# Side-chain swaps in a nanobody modelled against Mesonia thioredoxin

The target is a thiol reductase thioredoxin from Mesonia, possibly one domain of the full protein.

Target sequence: MKINNLKSIKFSFLLFFLVNLYTLAQEKNPTADKNHTGLITQEDFRTGSTADWFIKAYDAYKPKKKVLKEIKKPIKKYHIKVFMGTWCPDSRREVPKLLKLLDDVNFKEKNLEIYSMDRSKSTENDYEEGLDIQRVPTIIFFDKNGKEVNRFVEFPQKTLEKDILKIVTEQPYKNVYAE

Starting nanobody, numbered sequentially along the chain: QVQLQESGGGLVMTGGSLRLSCAVSGRTFTNGAFAWFRQAPGKEREFVSGMGSNSGRTYSADSVKDRFTISRDKTKNTVYLQMNSLKPEDTAVYYCAASPIFMLRGYADPENYDYWGQGTQVTVSS

The predicted pose of the binder on its target:
């Protein structure tokens, strides 16, 4: 009788068991499961695991006040949807800046929604469906009729506030990936 | 011109079922939202069920979430409310509503809906 068949059976069970343990460990990562998939508010960013990088980037951002003065009135007609990943360095850089800019111009919170995406760039409830979210962060500006006017994608052409000024005043603007 | 026209209301016995339809014309709502509201005599208009035009996710008031289902047929541009296990307290005028943009935070607030139908009466008798 060959002992090899018995060793092969035990090895297969051990490999199967290790794979199951590995998948269970991945599913139970508590840091990945916090309120950072789906709809997020500024208060959510300021509490829990995102707080350190959010507050640091928010406080460090010093947009040109002359540019903000020009944004304040035209931005009022927009609804803004933001798609980001709390795992994404570009999102960690730009989203706190956006929130500071919006606070500085008194943009109404009811007209802003921020969605956190997983690494496959999807949300649990498909909030990104039909919006062509290829990269994060993506900041989409909708007029009052629900038409997309423009979007900021990933990083600015100039600065965040200068790019947003062009968007909200409907000047010619192409994000870094637009043709 | 955007128009919403409800149909399918009527008289039904307690425990019965009814399906409301809302024909939407005049535009497509690519990034929009649809909802059903109801208003009983002497009461304020209240949210029943809603959905975004892009997502399969629906939202319902707790009092109806196990009995009522909102759905949409994009090809017919029609929104439905399937109402099962009807109770006398479901007696109301039911309104279809639409908004050009879906915002998750305010889906139950009637002030966030720009377009309204005329309403259809649902009466649930004992």
């Amino acid at each position: 009788m060959k002992i090899n068949n018995l060793k092969s059976i035990k090895f297969s069970f051990l490999l199967f068991f290790l794979v199951n343990l590995y998948t269970l460990a991945q599913e139970k990562n508590p840091t990945a499961d916090k309120n950072h998939t789906g709809l997020i508010t500024q208060e959510d960013f300021r509490t829990g695991s995102t707080a350190d990088w959010f507050i640091k980037a928010y406080d460090a951002y010093k947009p040109k006040k002359k540019v903000l003065k020009e944004i304040k009135k035209p931005i009022k007609k927009y609804h803004i949807k933001v798609f980001m990943g709390t795992w994404c360095p570009d999102s960690r850089r730009e989203v706190p800046k956006l929130l500071k800019l919006l606070d500085d111009v008194n943009f109404k919170e009811k007209n802003l929604e921020i969605y956190s995406m997983d690494r496959s760039k999807s949300t649990e409830n498909d909030y990104e469906e039909g919006l062509d979210i290829q990269r994060v962060p993506t900041i989409i500006f909708f007029d009052k009729n629900g038409k997309e006017v423009n979007r900021f994608v990933e990083f600015p052409q100039k600065t965040l506030e200068k790019d947003i000024l062009k968007i909200v005043t409907e000047q010619p603007y192409k994000n870094v990936y637009a043709e | 011109q955007v128009q919403l026209q409800e149909s399918g209301g009527g008289l039904v016995m307690t425990g019965g079922s009814l399906r409301l339809s809302c024909a939407v014309s005049g535009r497509t709502f690519t990034n929009g939202a649809f909802a059903w509201f109801r208003q009983a005599p002497g009461k304020e208009r209240e949210f029943v069920s809603g959905m975004g035009s892009n997502s399969g996710r629906t939202y319902s008031a707790d009092s109806v979430k196990d009995r009522f289902t909102i759905s949409r047929d994009k090809t017919k541009n029609t929104v439905y409310l399937q109402m099962n296990s009807l109770k006398p307290e479901d007696t109301a005028v039911y309104y279809c509503a639409a908004s050009p943009i879906f915002m998750l935070r305010g889906y139950a607030d009637p002030e966030n809906y720009d377009y309204w139908g005329q309403g259809t009466q649902v009466t649930v008798s004992s």

All structures here are computed, and the effect of each swap is inferred from those predictions rather than measured.

Candidate 1. Swapping nanobody asparagine 31 to tryptophan, proline 100 to asparagine and arginine 105 to lysine is strongly disfavored by the calculation. In the parent, here the starting nanobody, Asn31 of CDR1 lies against target Phe142 and hydrogen-bonds to the Gly146 backbone. In CDR3, Pro100 rests on target Asn145, while Arg105 hydrogen-bonds to the backbones of target Glu109 and Leu112. The variant cannot be placed reliably. Tryptophan may be too bulky, or lysine a poor substitute for arginine's branched hydrogen-bond donor, but the effects cannot be separated.

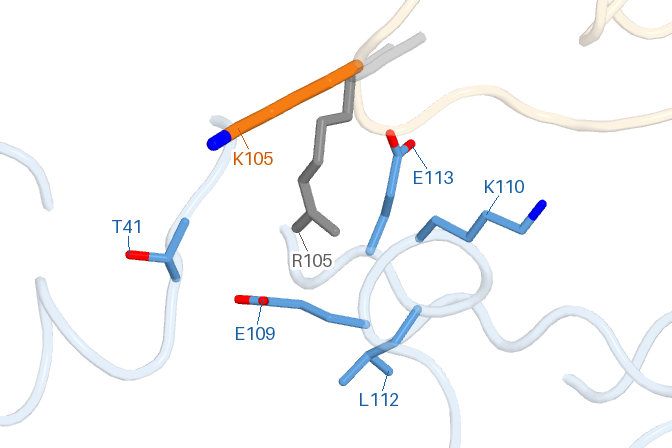
Arginine 105 to lysine, laid onto the parent's pose near target Glu109, Leu112 and Glu113, with the old side chain gray, the new one orange and target residues blue. These views use one predicted model apiece and draw its polar contacts as dashes; the discussion ignores those that don't recur across predictions.

Candidate 2. With arginine 27 to alanine, phenylalanine 102 to serine and arginine 105 to glutamine, the nanobody is predicted to bind far more weakly. The parent's Arg27, in CDR1, hydrogen-bonds to the backbone of target Asn145. Its Phe102, in CDR3, lies against target Tyr127 and makes a main-chain hydrogen bond to Lys81. No dependable pose emerges after the swaps, which remove an aromatic ring and positive charge together, so no single loss can be blamed.

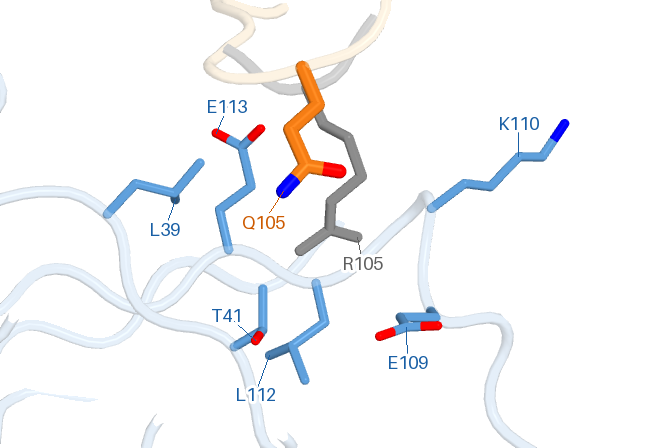
Arginine 105 to glutamine, overlaid on the parent's pose beside target Glu109, Leu112 and Glu113.

Candidate 3. Asparagine 54 to arginine, in CDR2, is predicted to bind more tightly. Asn54 offers only a hydrogen bond to the backbone of target Glu129; arginine keeps it and also lies along Gly130 and Leu131 of the same loop. This added packing plausibly outweighs a like charge near target Lys81 and the loss of nanobody Arg105's hydrogen bonds to the Glu109 and Leu112 backbones. The candidate becomes the parent.

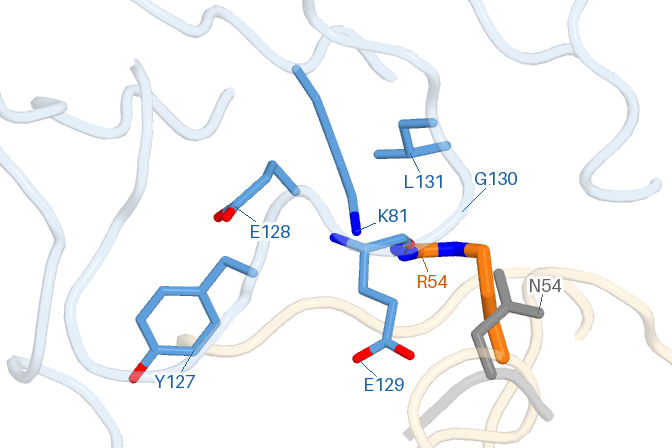
Asparagine 54 to arginine, with target Lys81, Glu129, Gly130 and Leu131.

Candidate 4. Proline 100 to leucine together with methionine 103 to phenylalanine is predicted to bind much worse. In the parent, Pro100 touches target Asn145, and Met103 of CDR3 sits against target His79, Asn111 and Glu113. The variant's placement is uncertain. One swap frees a constrained backbone and the other exchanges a flexible chain for a rigid ring, and either could unsettle CDR3.

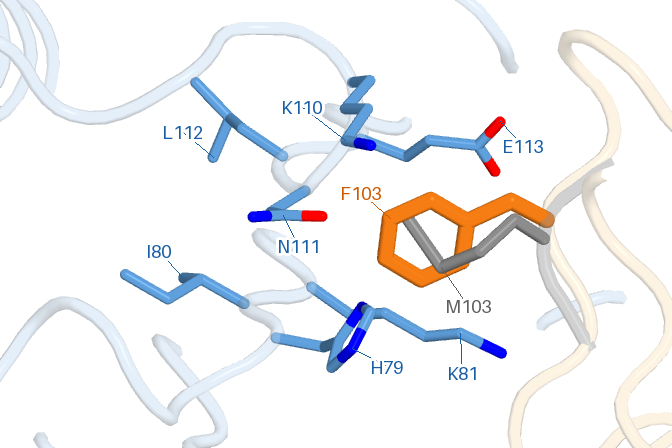
Methionine 103 to phenylalanine, among target His79, Asn111 and Glu113.

Candidate 5. The calculation strongly disfavors isoleucine 101 to tyrosine combined with arginine 105 to glutamine. The parent's Ile101, in CDR3, packs against His79, Lys81 and Phe142 on the target's strands, while Arg105 now touches target Leu39 and forms a salt bridge with Glu109. Tyrosine may crowd the strands, and neutral glutamine cannot form that bridge. Without a credible model of the complex, both explanations remain open.

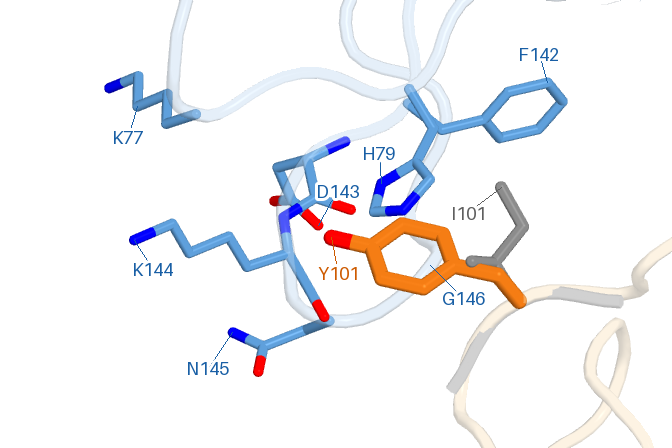
Isoleucine 101 to tyrosine, superimposed on the parent's pose near target His79 and Phe142.

Candidate 6. Arginine 54 to lysine alone gives much weaker predicted binding. The parent's arginine hydrogen-bonds to the target Glu129 backbone and covers Gly130 and Leu131, whereas the lysine variant finds no reliable pose. Positive charge is therefore not enough. Lysine probably retains the repulsion from target Lys81 without the flat guanidinium group that helps arginine both pack and donate hydrogen bonds.

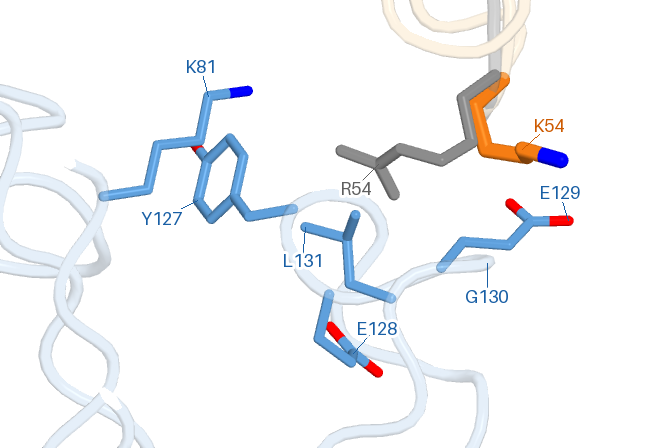
Arginine 54 to lysine, near target Lys81 and the Glu129 to Leu131 segment.

Candidate 7. Methionine 103 to phenylalanine, by itself, is heavily disfavored. Methionine fits against target His79, Asn111 and Glu113, but with the ring in its place the complex is not modelled with confidence. This swap could thus account for candidate 4 without any harm from Leu100. In this parent, CDR3 may be unable to accommodate the stiffer side chain.

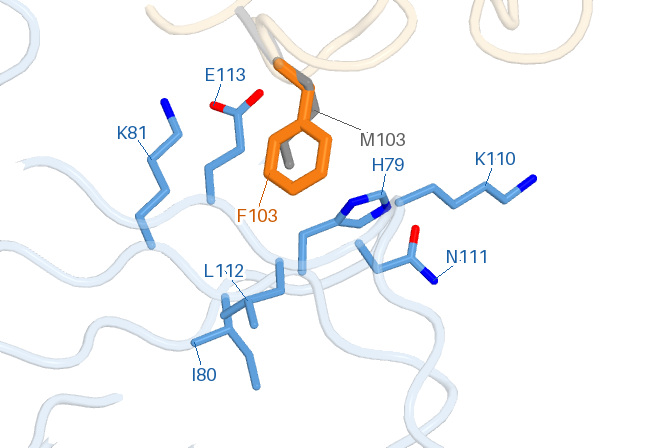
Methionine 103 to phenylalanine, beside target His79, Lys81, Asn111 and Glu113.

Candidate 8. Combining methionine 103 to phenylalanine, leucine 104 to alanine and arginine 105 to asparagine is predicted to bind far worse. Between Met103 and Arg105, the parent's Leu104 packs against target Leu39 and Tyr127 and hydrogen-bonds through its main chain to Glu113. The variant again has no trustworthy placement. Shrinking the neighboring residues does not rescue Phe103 here, although giving up Arg105's salt bridge with target Glu109 could mask a benefit.

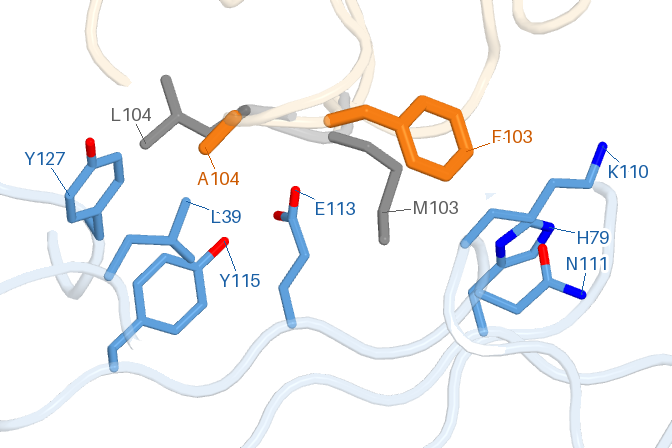
Methionine 103 to phenylalanine and leucine 104 to alanine, with target Leu39, His79, Glu113 and Tyr127.

Candidate 9. Tyrosine 59 to proline plus tyrosine 107 to arginine leads to much weaker predicted binding. In the parent, Tyr59 of CDR2 only grazes target Tyr127, and Tyr107 of CDR3 has no lasting contact with the target. These contacts do not explain why the variant's pose becomes uncertain. Proline might distort the nanobody's own backbone, but neither swap is tested alone.

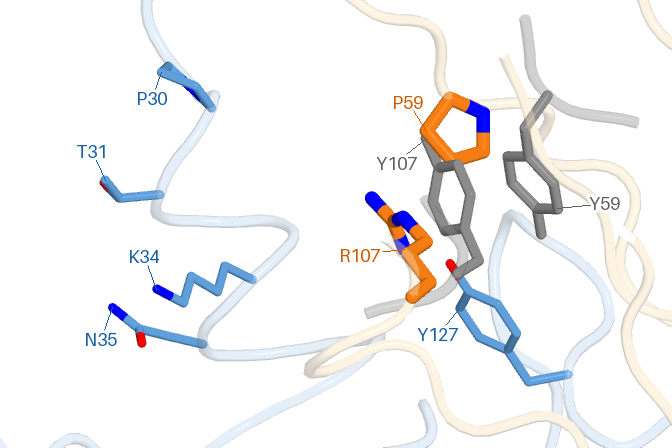
Tyrosine 107 to arginine and tyrosine 59 to proline, with target Pro30, Lys34, Asn35 and Tyr127.

Candidate 10. Arginine 57 to tyrosine, in CDR2, is strongly disfavored by the calculation. Arg57 lies against target Asn125, hydrogen-bonds to its backbone and forms a salt bridge with Asp126. The tyrosine variant does not settle into a reliable pose. A neutral ring cannot pair with the carboxylate, which suggests that this acidic loop calls for a long, positively charged partner.

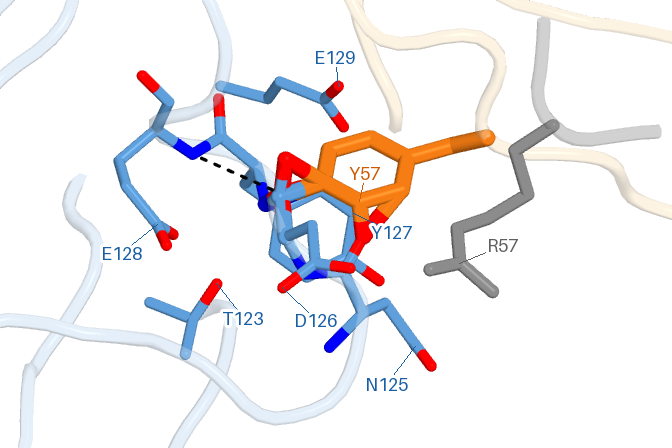
Arginine 57 to tyrosine, next to target Asn125 and Asp126.

Candidate 11. With glycine 52 to proline, methionine 103 to phenylalanine and leucine 104 to alanine, the nanobody is predicted to bind better. Phe103 retains methionine's contacts with target His79, Asn111 and Glu113 and extends to Lys81, Lys110 and Leu112. Ala104 preserves leucine's packing on target Leu39 and Tyr127 and its main-chain bond to Glu113. Nanobody Arg105 gives up its salt bridge with Glu109, but regains hydrogen bonds to the Glu109 and Leu112 backbones and packs on Glu113. Position 52, in CDR2, has no persistent target contact before or after. Since Phe103 alone is disfavored, its fit seems to depend on context: alanine may make room, and proline may stiffen the neighboring loop. All three swaps pass into the new parent.

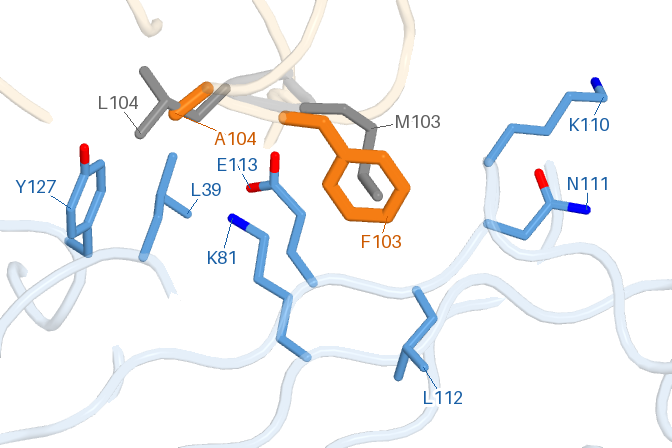
Methionine 103 to phenylalanine and leucine 104 to alanine, against target Leu39, Lys81, Lys110, Leu112, Glu113 and Tyr127.

Candidate 12. Arginine 105 to asparagine is predicted to bind more weakly. The main-chain hydrogen bond to target Glu113 survives, but the packing on Glu113 and the bonds to the Glu109 and Leu112 backbones disappear, presumably because asparagine is too short. Elsewhere, nanobody Arg27 shifts from the side chain of target Asn145 to its backbone. This variant differs from candidate 8 only by Pro52 yet has a defined pose, hinting that the proline helps indirectly. The parent keeps Arg105.

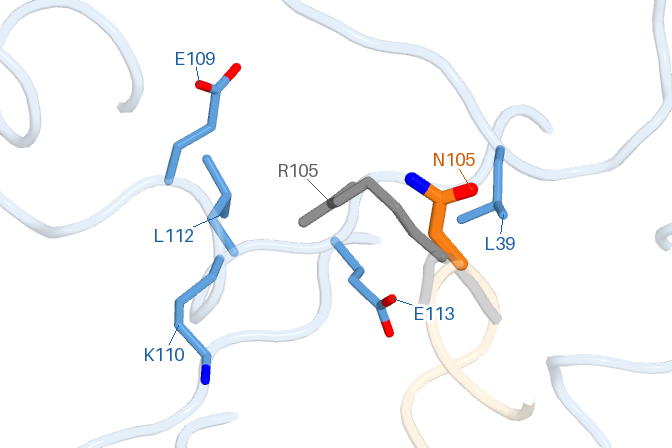
Arginine 105 to asparagine, near target Glu109, Leu112 and Glu113.

Candidate 13. Proline 100 to leucine with tyrosine 107 to lysine is favored by the calculation. Pro100 touches target Lys144 and Asn145, leucine touches only Asn145, and neither residue at position 107 makes steady contact. Nanobody Arg27 moves from the Asn145 side chain to its backbone, and Arg57 loses a hydrogen bond to target Asn125. The contacts do not account for the gain, and neither swap can take sole credit. Both are carried forward in the new parent.

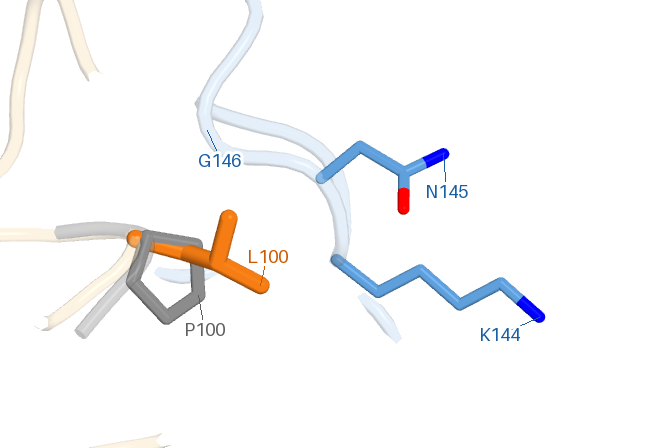
Proline 100 to leucine, beside target Lys144, Asn145 and Gly146.

Candidate 14. Arginine 57 to aspartate is predicted to bind far more weakly. The parent's Arg57 hydrogen-bonds to the target Glu124 backbone, packs on Asn125 and Asp126, and forms a salt bridge with Asp126. Aspartate merely brushes Asn125, and nanobody Arg105 also loses its bond to the Glu109 backbone. A short acid is probably repelled by this loop, and together with candidate 10 the result points to a need for both reach and positive charge.

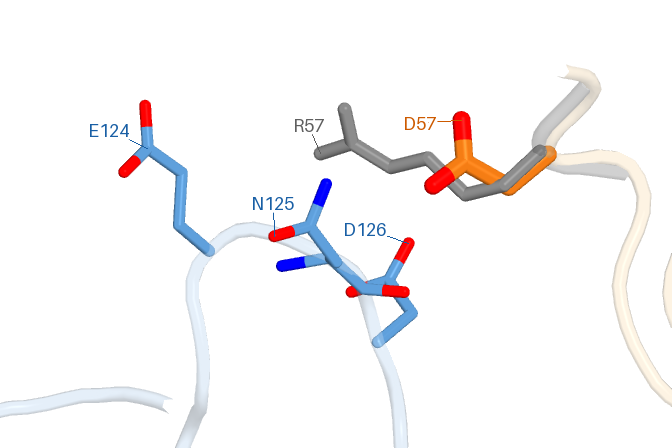
Arginine 57 to aspartate, facing target Glu124, Asn125 and Asp126.

Candidate 15. The calculation heavily disfavors asparagine 31 to threonine, leucine 100 to alanine and phenylalanine 103 to tyrosine in combination. In the parent, Asn31 engages target Phe142 and the Gly146 backbone, Leu100 touches Asn145, and Phe103 nestles among His79, Lys81 and Lys110 through Glu113. No convincing pose is found for the variant. The smaller residues may lose their hold, or tyrosine's hydroxyl may lack room, but the individual costs are unknown.

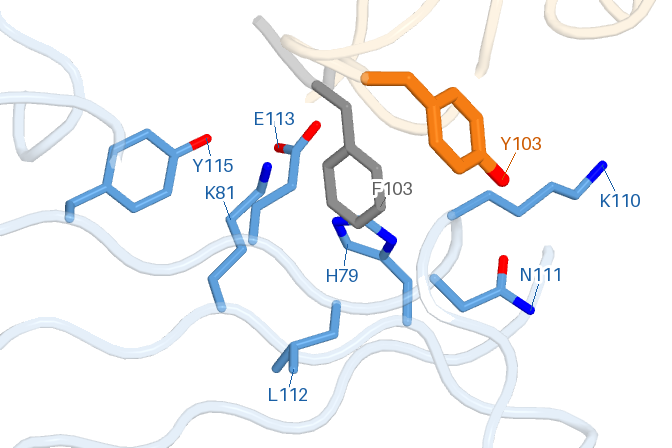
Phenylalanine 103 to tyrosine, surrounded by target His79, Lys81 and Lys110 through Glu113.

Candidate 16. Alanine 33 to glutamate, arginine 54 to asparagine and leucine 100 to arginine together are predicted to bind much worse. Position 33, in CDR1, stays out of steady contact. Arg54's packing on target Gly130 and Leu131 and its bond to the Gly130 backbone give way to asparagine's bond to the Glu129 backbone. Arg100 still touches target Asn145 and adds hydrogen bonds to it and to the Lys144 backbone. Nanobody Ser55 gains a bond to Glu129, while Arg27 loses its bond to Asn145. The new hydrogen bonds evidently do not compensate; losing Arg54 is a likely contributor given candidate 3, though the other swaps may also cost.

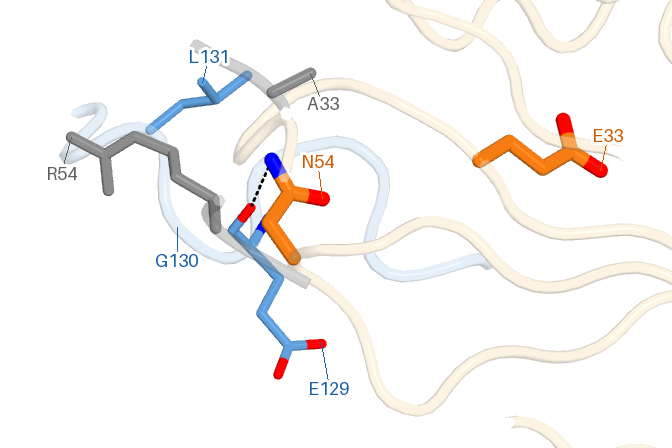
Arginine 54 to asparagine and alanine 33 to glutamate, with target Glu129, Gly130 and Leu131.

The best design overall is candidate 13, which carries Pro52, Arg54, Leu100, Phe103, Ala104 and Lys107. Its interface is modelled confidently, and it is predicted to bind far more tightly than the starting nanobody.

Final sequence: QVQLQESGGGLVMTGGSLRLSCAVSGRTFTNGAFAWFRQAPGKEREFVSGMPSRSGRTYSADSVKDRFTISRDKTKNTVYLQMNSLKPEDTAVYYCAASLIFFARGKADPENYDYWGQGTQVTVSS

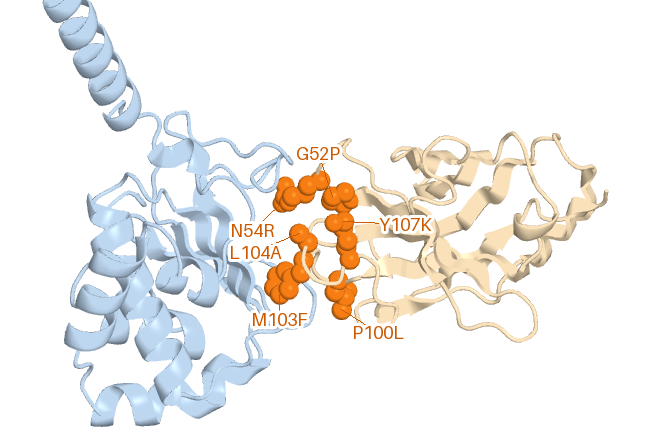
The final complex, with the target pale blue, the nanobody pale orange and the side chains that differ from the start as orange spheres.

Against this target, the predictions favor a hydrophobic CDR3 stretch held by main-chain hydrogen bonds to the target's strands at Lys81 and Glu113. Nanobody Ile101 covers target His79 and Phe142, Phe102 lies on Tyr127, and a small Ala104 suffices beside Leu39. Phe103 spans His79, Lys81 and Lys110 through Glu113, but is favored only in the company of Pro52, Ala104 and Arg105. At the edge, nanobody Arg27, Asn31 and Leu100 meet the target's Phe142 to Gly146 segment, though their separate contributions are untested.

The clearest predicted preference is for arginine at nanobody position 54, along target Gly130 and Leu131; at 57, paired with Asp126; and at 105, bonded to the Glu109 and Leu112 backbones and salt-bridged to Glu113 in the final model. The calculations argue against lysine at 54, tyrosine or aspartate at 57, asparagine at 105, and introducing Phe103 without its supporting swaps.